The target was a 4-fold beta flower domain-containing protein from the Bacteroidota/Chlorobiota group, possibly just one domain of it.

Target sequence: MSRYEIRGQELYDQHRRKIATTRGQAIYDSENQRVAFIRGDDLFDTEERRMATLRGSDIYDAESIKVGSLSDVQDAIKGAAVGVMDVALWYCFVR

Starting antibody Fv, numbered sequentially along each chain: VH: EVQLVESGGGLVQPGGSLRLSCAASGFKFKYYKMVWVRQAPGKGLEWVAFIDGDDGNTYYADTMKGRFTISRDNSKNTLYLQMNSLRAEDTAVYYCTRYDGIYSGLAVWGQGTLVTVSS VL: DIQMTQSPSSLSASVGDRVTITCSASSSVLFVYWYQQKPGKSPKPWIYRSSRLHSGVPSRFSGSGSGTDFTLTISSLQPEDFATYYCQHSSSSSITFGQGTKVEIK

The predicted pose of the binder on its target:
């Protein structure tokens, strides 16, 4: 039954350990290092390079290859909604 | 090309002070946690201090006992270590390293600068 | 703070041997990282997130473990694997290295 879980601005793994936090549009890992941020429907890495984008319900990487969907995100993460931040947490830590 | 270049090492007497610099290039310095790690001759790696990206919070190994101060100047892409009240046991190669988080750990290392504390 | 204890401190093995290095944490940690260091050189990132190989690391290397006990394994030791290996843990406020394991060939 163990799924990843979002609680507020925190992401927990299947063992209930906090593995990420969000602050504003930025995403930090469990060691408080920035790993990503979002802008609009796009996900960027620490070098400000686009890694992925959400188009409708589909998630594409920087080469426009589909890597998942909102249903993949919601299946994997308890408490995930349909926003780009939830996609970003899934892309960085779960998929 | 990503580079870290340490400087400022040398011979210093016990009780003296020294300031190390690490010039960073090829990456967006301000977002990265930057770390000093030292290695005494023939010994293992020892963490000295780190400073977070973004918020700039600083953390130190207990053994430094308030004698060292880590800082950064993001406008110059430079990391610093101010070392005061130096002791013989501070003799080591001091490495500047970039922490890339859980995806890579301490991913980028400089070549190190030698600090020798001796009468 | 968490202590990281490596075992053994040193070992000698023949080319082709399977080598295992252990790293024990004083309390449960999320991930462990491994570094290879050759004499006179800076450490090289080797394994991240306990089990992921850095780019360029030969596939004969592997990492495993969770909680307090982690291992680095070389499936078939090669002469170029002579080095000291360090495990490392970090949190949001500290970094801790193991004391290192020196691997000698022959």
């Amino acid at each position: 039954m163990s799924r990843y879980e979002i609680r507020g601005q925190e992401l927990y793994d299947q063992h209930r350990r906090k593995i990420a936090t969000t602050r504003g549009q930025a995403i930090y890992d469990s060691e408080n290092q920035r790993v990503a941020f979002i802008r609009g429907d796009d996900l960027f890495d620490t070098e400000e390079r686009r890694m992925a984008t959400l188009r409708g319900s589909d998630i594409y990487d920087a080469e426009s290859i589909k890597v998942g969907s909102l249903s993949d995100v919601q299946d994997a993460i308890k408490g995930a909604a349909v926003g780009v931040m939830d996609v970003a947490l899934w892309y960085c830590f779960v998929r | 090309e990503v580079q870290l270049v340490e400087s400022g090492g040398g011979l210093v007497q016990p009780g003296g002070s020294l300031r190390l610099s690490c010039a960073a290039s090829g990456f967006k310095f301000k977002y990265y946690k930057m770390v000093w790690v030292r290695q005494a001759p023939g010994k293992g790696l020892e963490w000295v201090a780190f400073i977070d990206g973004d918020d700039g919070n600083t953390y130190y190994a207990d053994t430094m006992k308030g004698r060292f101060t880590i800082s950064r100047d993001n406008s110059k892409n430079t990391l610093y270590l101010q070392m005061n009240s130096l002791r013989a046991e501070d003799t080591a190669v001091y490495y500047c390293t970039r922490y890339d988080g859980i995806y890579s750990g301490l991913a980028v290392w400089g070549q190190g600068t030698l600090v020798t504390v001796s009468s | 703070d968490i202590q990281m204890t490596q075992s053994p401190s040193s070992l000698s093995a023949s080319v082709g041997d399977r080598v295992t290095i252990t790293c024990s944490a004083s309390s449960s940690v999320l991930f462990v990282y491994w570094y290879q260091q050759k004499p006179g050189k800076s450490p090289k990132p080797w394994i991240y997130r306990s089990s992921r190989l850095h780019s360029g690391v030969p596939s004969r290397f592997s990492g495993s473990g969770s909680g307090t006990d982690f291992t680095l394994t070389i499936s078939s030791l090669q002469p170029e694997d002579f080095a000291t290996y360090y495990c490392q843990h970090s949190s949001s406020s500290s970094i801790t290295f193991g004391q290192g394991t020196k691997v000698e060939i022959k």

All structures and effects on binding here are a prediction model's presumably reasonable estimates, and none was measured.

## Candidate 1

The replacements were heavy Phe27 to Leu and heavy Asp55 to Gln. Phe27 had only grazed target Glu47, and Asp55 had no lasting target contact. The pair was predicted to destabilize the complex severely and gave no reliable pose. Direct contacts did not explain this, though Phe27 may have supported the shape of CDR-H1.

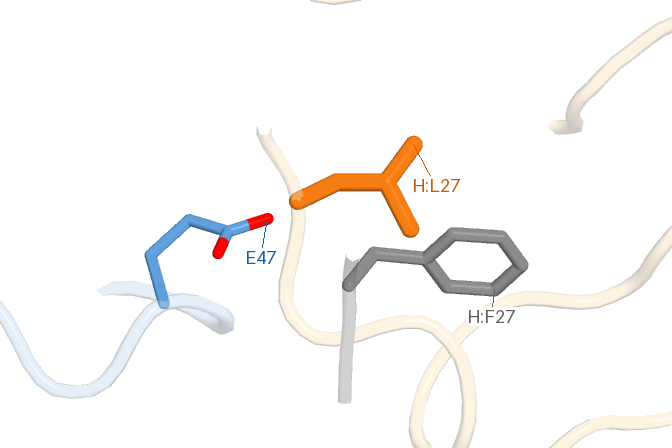
Heavy Phe27 to Leu near target Glu47, with the old side chain gray, the new one orange and target residues blue. Each close-up shows one of several predicted models, with close polar atoms joined by dashes; the text counts only contacts that most of the models share.

## Candidate 2

Heavy Tyr32 to Gln came with light Tyr33 to Arg. Tyr32 had rested against target Thr46 and Glu47, hydrogen-bonding to the latter, while Tyr33 had hydrogen-bonded to target Glu31. This candidate scored far below the running best, with its placement uncertain. Flexible side chains may have been poor substitutes for rings that held their hydroxyls toward the glutamates.

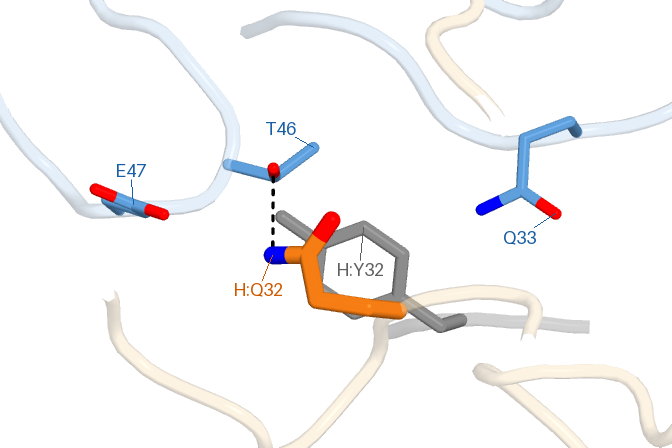
Heavy Tyr32 to Gln beside target Gln33, Thr46 and Glu47.

## Candidate 3

This candidate combined heavy Asp52 to His, heavy Gly101 to Ser and light Ser90 to Tyr. Asp52 had hydrogen-bonded to target Asn32 and Ser90 to target Glu31, while Gly101 had brushed target Asp29, Glu31 and Gln33. The set was predicted to destabilize the complex greatly, and no dependable pose emerged. All three side chains grew, perhaps crowding the target's Glu31 loop.

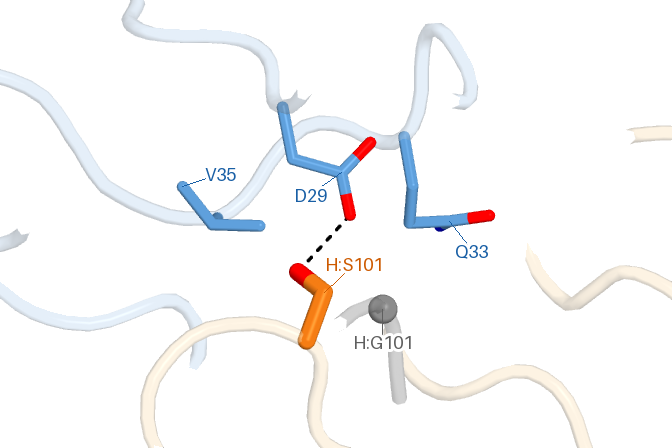
Heavy Gly101 to Ser with target Asp29, Gln33 and Val35.

## Candidate 4

The changes were heavy Asp54 to Ala, heavy Gly101 to Lys and light Ser90 to Asn. Asp54 had formed a salt bridge with target Arg34 and both packed against and hydrogen-bonded to target Tyr28. Gly101 and Ser90 had flanked target Glu31. The result scored far below the running best and could not be placed with confidence. Alanine could supply neither polar bond, and lysine may not have fitted the glycine's space.

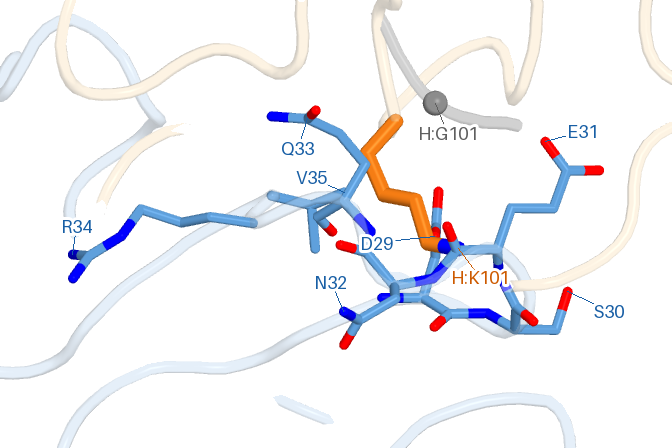
Heavy Gly101 to Lys, laid onto the earlier design's pose, beside target Asp29 through Val35.

## Candidate 5

Heavy Tyr32 to Phe, heavy Gly101 to Ala and light Tyr33 to Arg were made together. The tyrosines had bonded to target Glu47 and Glu31 respectively, and the glycine had made only glancing contacts. A large destabilization was predicted.

Phe32 kept the packing on target Thr46 and Glu47 but lacked the hydrogen bond. Ala101 pressed against target Gln33 and Val35, and Arg33 formed a salt bridge with Glu31. Heavy Ile102 lost its backbone bond and packing to target Asp29. The added methyl may have shifted CDR-H3, and the new contacts apparently did not offset the losses.

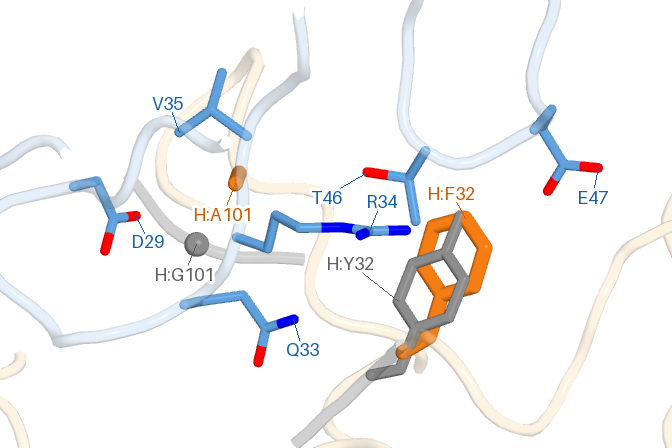
Heavy Tyr32 to Phe and Gly101 to Ala with target Asp29, Gln33, Val35, Thr46 and Glu47.

## Candidate 6

Here the replacements were heavy Tyr32 to Asp, heavy Ile102 to Asn and light Ser91 to Arg. Tyr32 had engaged target Thr46 and Glu47, and Ser91 had skimmed target Glu31. Ile102 had lain against target Asp29, Glu31 and Phe93, with a backbone bond to Asp29. The candidate scored far below the running best, without a trustworthy pose. Asp32 could have repelled Glu47, and Asn102 offered less nonpolar surface.

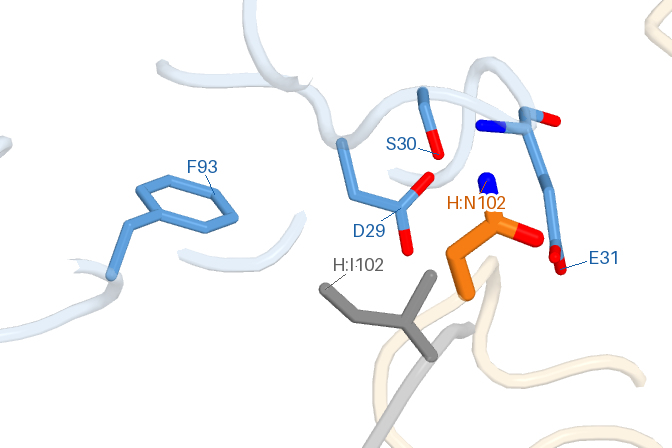
Heavy Ile102 to Asn, laid onto the earlier design's pose, with target Asp29, Ser30, Glu31 and Phe93.

## Candidate 7

Light Phe31 to Tyr was paired with light Arg52 to Asn. Neither old residue had touched the target consistently. The pair was predicted to stabilize the complex and became the running best. Tyr31 lightly touched target Ser30 and Glu31, while Asn52 made no steady contact. A hydroxyl may have suited this polar edge, but such faint contacts did not establish which replacement helped.

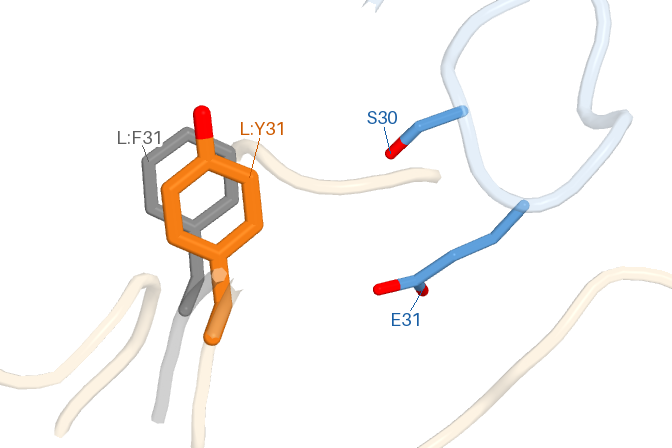
Light Phe31 to Tyr near target Ser30 and Glu31.

## Candidate 8

Heavy Lys28 to Glu accompanied heavy Tyr32 to Arg. Lys28 had packed along target Glu47 and Glu48, with a backbone bond to the first and a salt bridge to the second. Tyr32 had also bonded to Glu47. This version scored far below the running best, and its binding position was unresolved. Glu28 probably met repulsion from the two target acids, which Arg32 did not make up for.

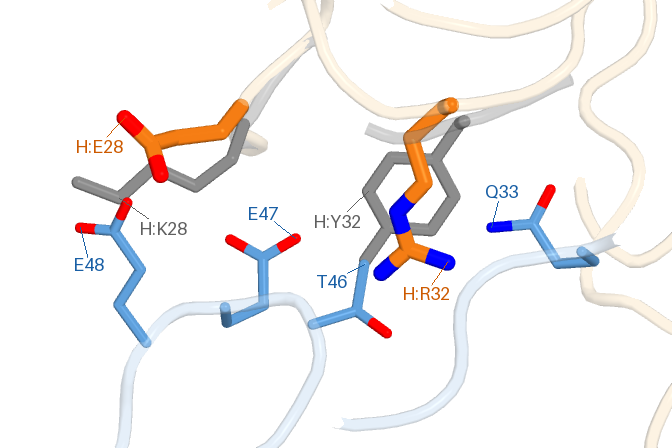
Heavy Lys28 to Glu and Tyr32 to Arg, laid onto the earlier design's pose, with target Thr46, Glu47 and Glu48.

## Candidate 9

The replacements were heavy Asp54 to Pro and light Leu30 to Phe. Asp54 had bonded to target Tyr28 and Arg34, and Leu30 had leaned on target Arg17. Together they were predicted to destabilize the complex strongly.

Pro54 retained only packing on Tyr28, while Phe30 still met Arg17. Heavy Tyr31 let go of target Glu48, and light Tyr33 lost its bond to target Glu31. These losses seemed to outweigh gains that included a salt bridge from heavy Asp55 to target Arg23.

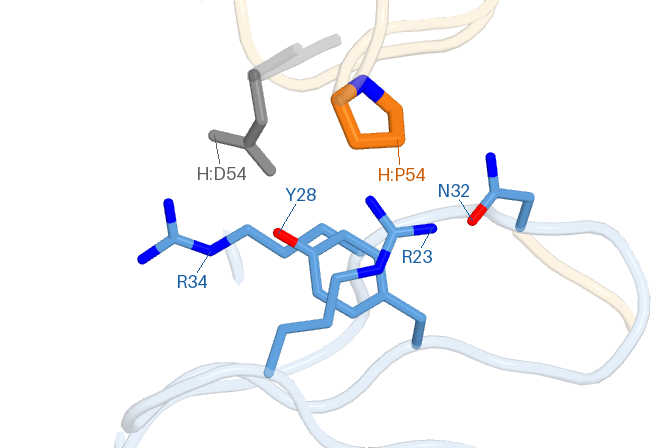
Heavy Asp54 to Pro among target Arg23, Tyr28, Asn32 and Arg34.

## Candidate 10

Heavy Lys28 to Arg was combined with heavy Tyr32 to His. Both old residues had gripped target Glu47, with Lys28 also reaching Glu48 and Tyr32 covering Thr46. The combination scored far below the running best. Arg28 reproduced the lysine's contacts, but His32 only grazed target Gln33, Thr46 and Glu47, and heavy Asp54 stopped packing on target Tyr28. The smaller ring at heavy 32 was the likelier cause, though it was not tested alone.

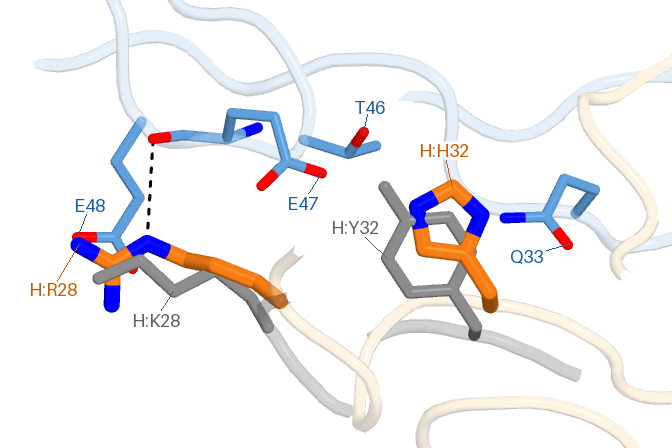
Heavy Lys28 to Arg and Tyr32 to His with target Gln33, Thr46, Glu47 and Glu48.

## Candidate 11

This candidate carried heavy Tyr32 to Leu and light Leu30 to Pro. The old residues had contacted target Thr46 and Glu47, and target Arg17, respectively. It was predicted to destabilize the complex greatly and yielded no credible pose. Leucine could not replace the tyrosine's hydrogen bond, and proline may have distorted CDR-L1.

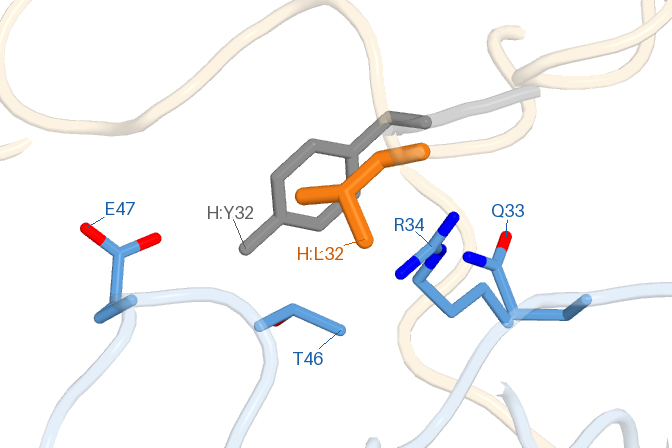
Heavy Tyr32 to Leu beside target Gln33, Arg34, Thr46 and Glu47.

## Candidate 12

The heavy chain received Asp52 to Asn, Asp54 to Glu and Ile102 to Leu. Asp52 had bonded to target Asn32, Asp54 to target Tyr28 and Arg34, and Ile102 had lain against target Asp29 and Glu31. Despite the similar chemistry, the set scored far below the running best.

Glu54 and Leu102 preserved their predecessors' contacts, but Asn52 lost the hydrogen bond. Light Tyr33 also left target Glu31, while light Ser90 gained a bond to it. The loss of charge at heavy 52 or the extra length at heavy 54 may have shifted the fit.

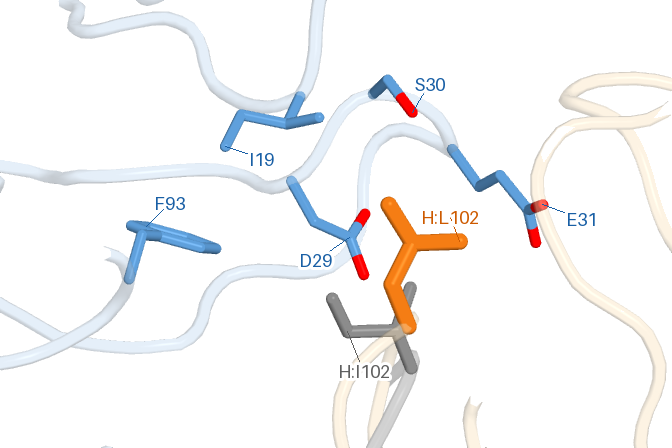
Heavy Ile102 to Leu with target Ile19, Asp29, Ser30, Glu31 and Phe93.

## Candidate 13

Three replacements fell in CDR-H3: heavy Ile102 to Leu, Tyr103 to Leu and Leu106 to Glu. Ile102 had contacted target Asp29 and Glu31, Tyr103 had bonded to the backbone of target Cys92, and Leu106 had no steady target partner. The trio was predicted to stabilize the complex and became the running best.

Leu102 kept its backbone bond and packing to Asp29, Leu103 settled against target Val35, and Glu106 stayed out of contact. Heavy Asp55 gained a salt bridge to target Arg23, and light Leu30 reached target Ile19. Better nonpolar packing may have helped, although no replacement was isolated.

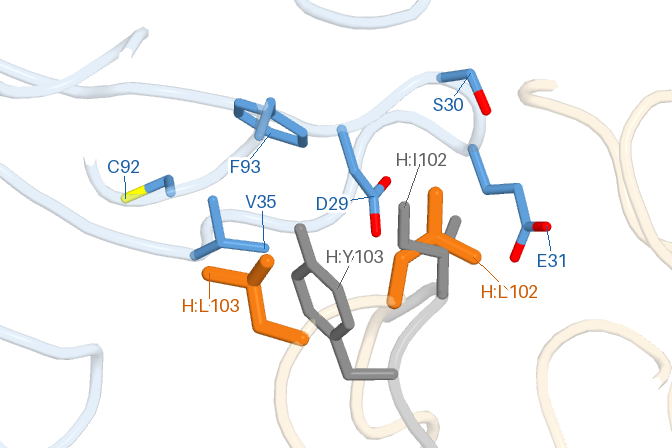
Heavy Ile102 to Leu and Tyr103 to Leu with target Asp29, Glu31, Val35, Cys92 and Phe93.

## Candidate 14

Heavy Phe27 to Leu, heavy Leu102 to Asn and light Ser90 to Ile came together. Phe27 had brushed target Glu47, Leu102 had held target Asp29, and Ser90 had sat against target Glu31. The candidate scored far below the running best, with no convincing pose. Leu27 and Asn102 had each appeared in an earlier poorly scoring set, so either was suspect, as was a bulky nonpolar group beside Glu31.

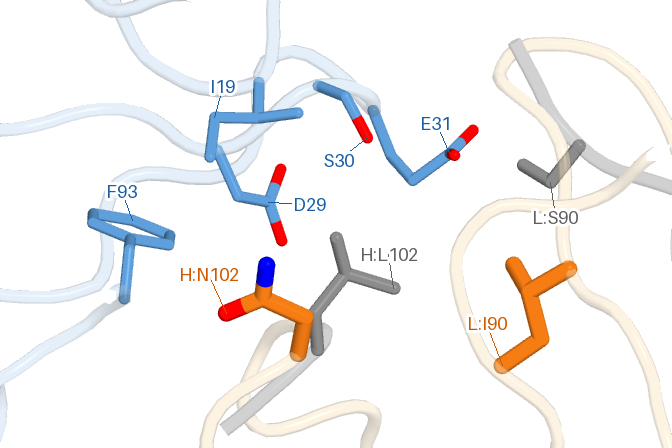
Heavy Leu102 to Asn and light Ser90 to Ile with target Ile19, Asp29, Ser30, Glu31 and Phe93.

## Candidate 15

The replacements were heavy Asp54 to Met, heavy Tyr99 to Arg and light Ser90 to Asn. Asp54 had bonded to target Tyr28 and Arg34. Tyr99 had hydrogen-bonded to target Glu31 and packed on it and target Gln33, while Ser90 had touched Glu31. These changes were predicted to destabilize the complex severely.

Met54 made no lasting contact, Arg99 bonded only to the Glu31 backbone, and Asn90 hydrogen-bonded to Glu31. Heavy Lys33 and Asp52 lost their bonds to the Glu31 backbone and target Asn32, respectively, suggesting that the grip on this loop had loosened.

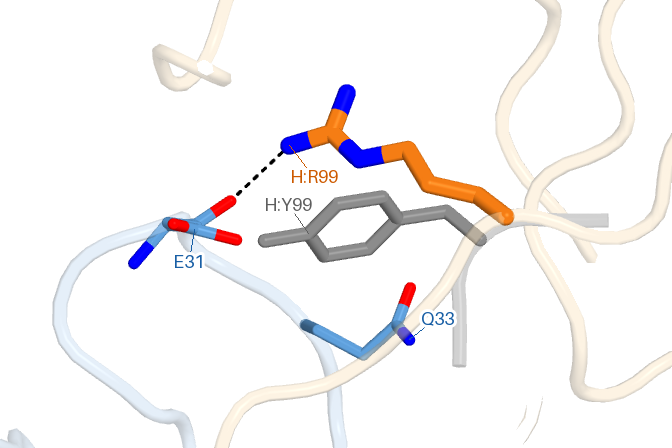
Heavy Tyr99 to Arg with target Glu31 and Gln33.

## The final design

Candidate 13 was the overall best, scoring above the start with a confidently predicted interface. It carried light Phe31 to Tyr and Arg52 to Asn, plus heavy Ile102 to Leu, Tyr103 to Leu and Leu106 to Glu.

Final sequence: VH: EVQLVESGGGLVQPGGSLRLSCAASGFKFKYYKMVWVRQAPGKGLEWVAFIDGDDGNTYYADTMKGRFTISRDNSKNTLYLQMNSLRAEDTAVYYCTRYDGLLSGEAVWGQGTLVTVSS VL: DIQMTQSPSSLSASVGDRVTITCSASSSVLYVYWYQQKPGKSPKPWIYRSSNLHSGVPSRFSGSGSGTDFTLTISSLQPEDFATYYCQHSSSSSITFGQGTKVEIK

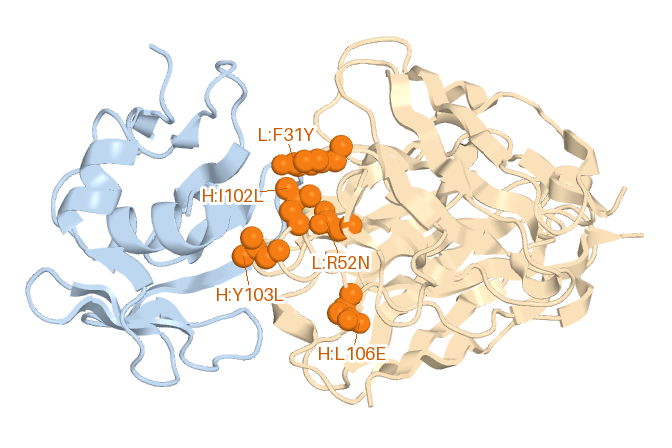
The final complex, with the target pale blue, the binder pale orange and side chains that differ from the start as orange spheres.

## What the predictions favored

The predictions favored a close polar fit around target Glu31 to Gln33, provided by heavy Lys33, Asp52 and Tyr99 with light Tyr33 and a small light Ser90. The target's Thr46 to Glu48 patch suited a positive side chain at heavy 28 and tyrosines at heavy 31 and 32. Aspartates at heavy 54 and 55 complemented target Arg34 and Arg23. Leucines supplied packing at heavy 102 against target Asp29, heavy 103 against target Val35, and light 30 against target Arg17 and Ile19.

The predictions argued against replacing heavy Phe27, Tyr32, Asp52 or Asp54, enlarging heavy Gly101 or light Ser90, and putting an acid at heavy 28 or asparagine at heavy 102. Arginine also appeared to be no substitute for the tyrosines facing target glutamates. Because every candidate combined replacements, these preferences for individual positions remained inferences.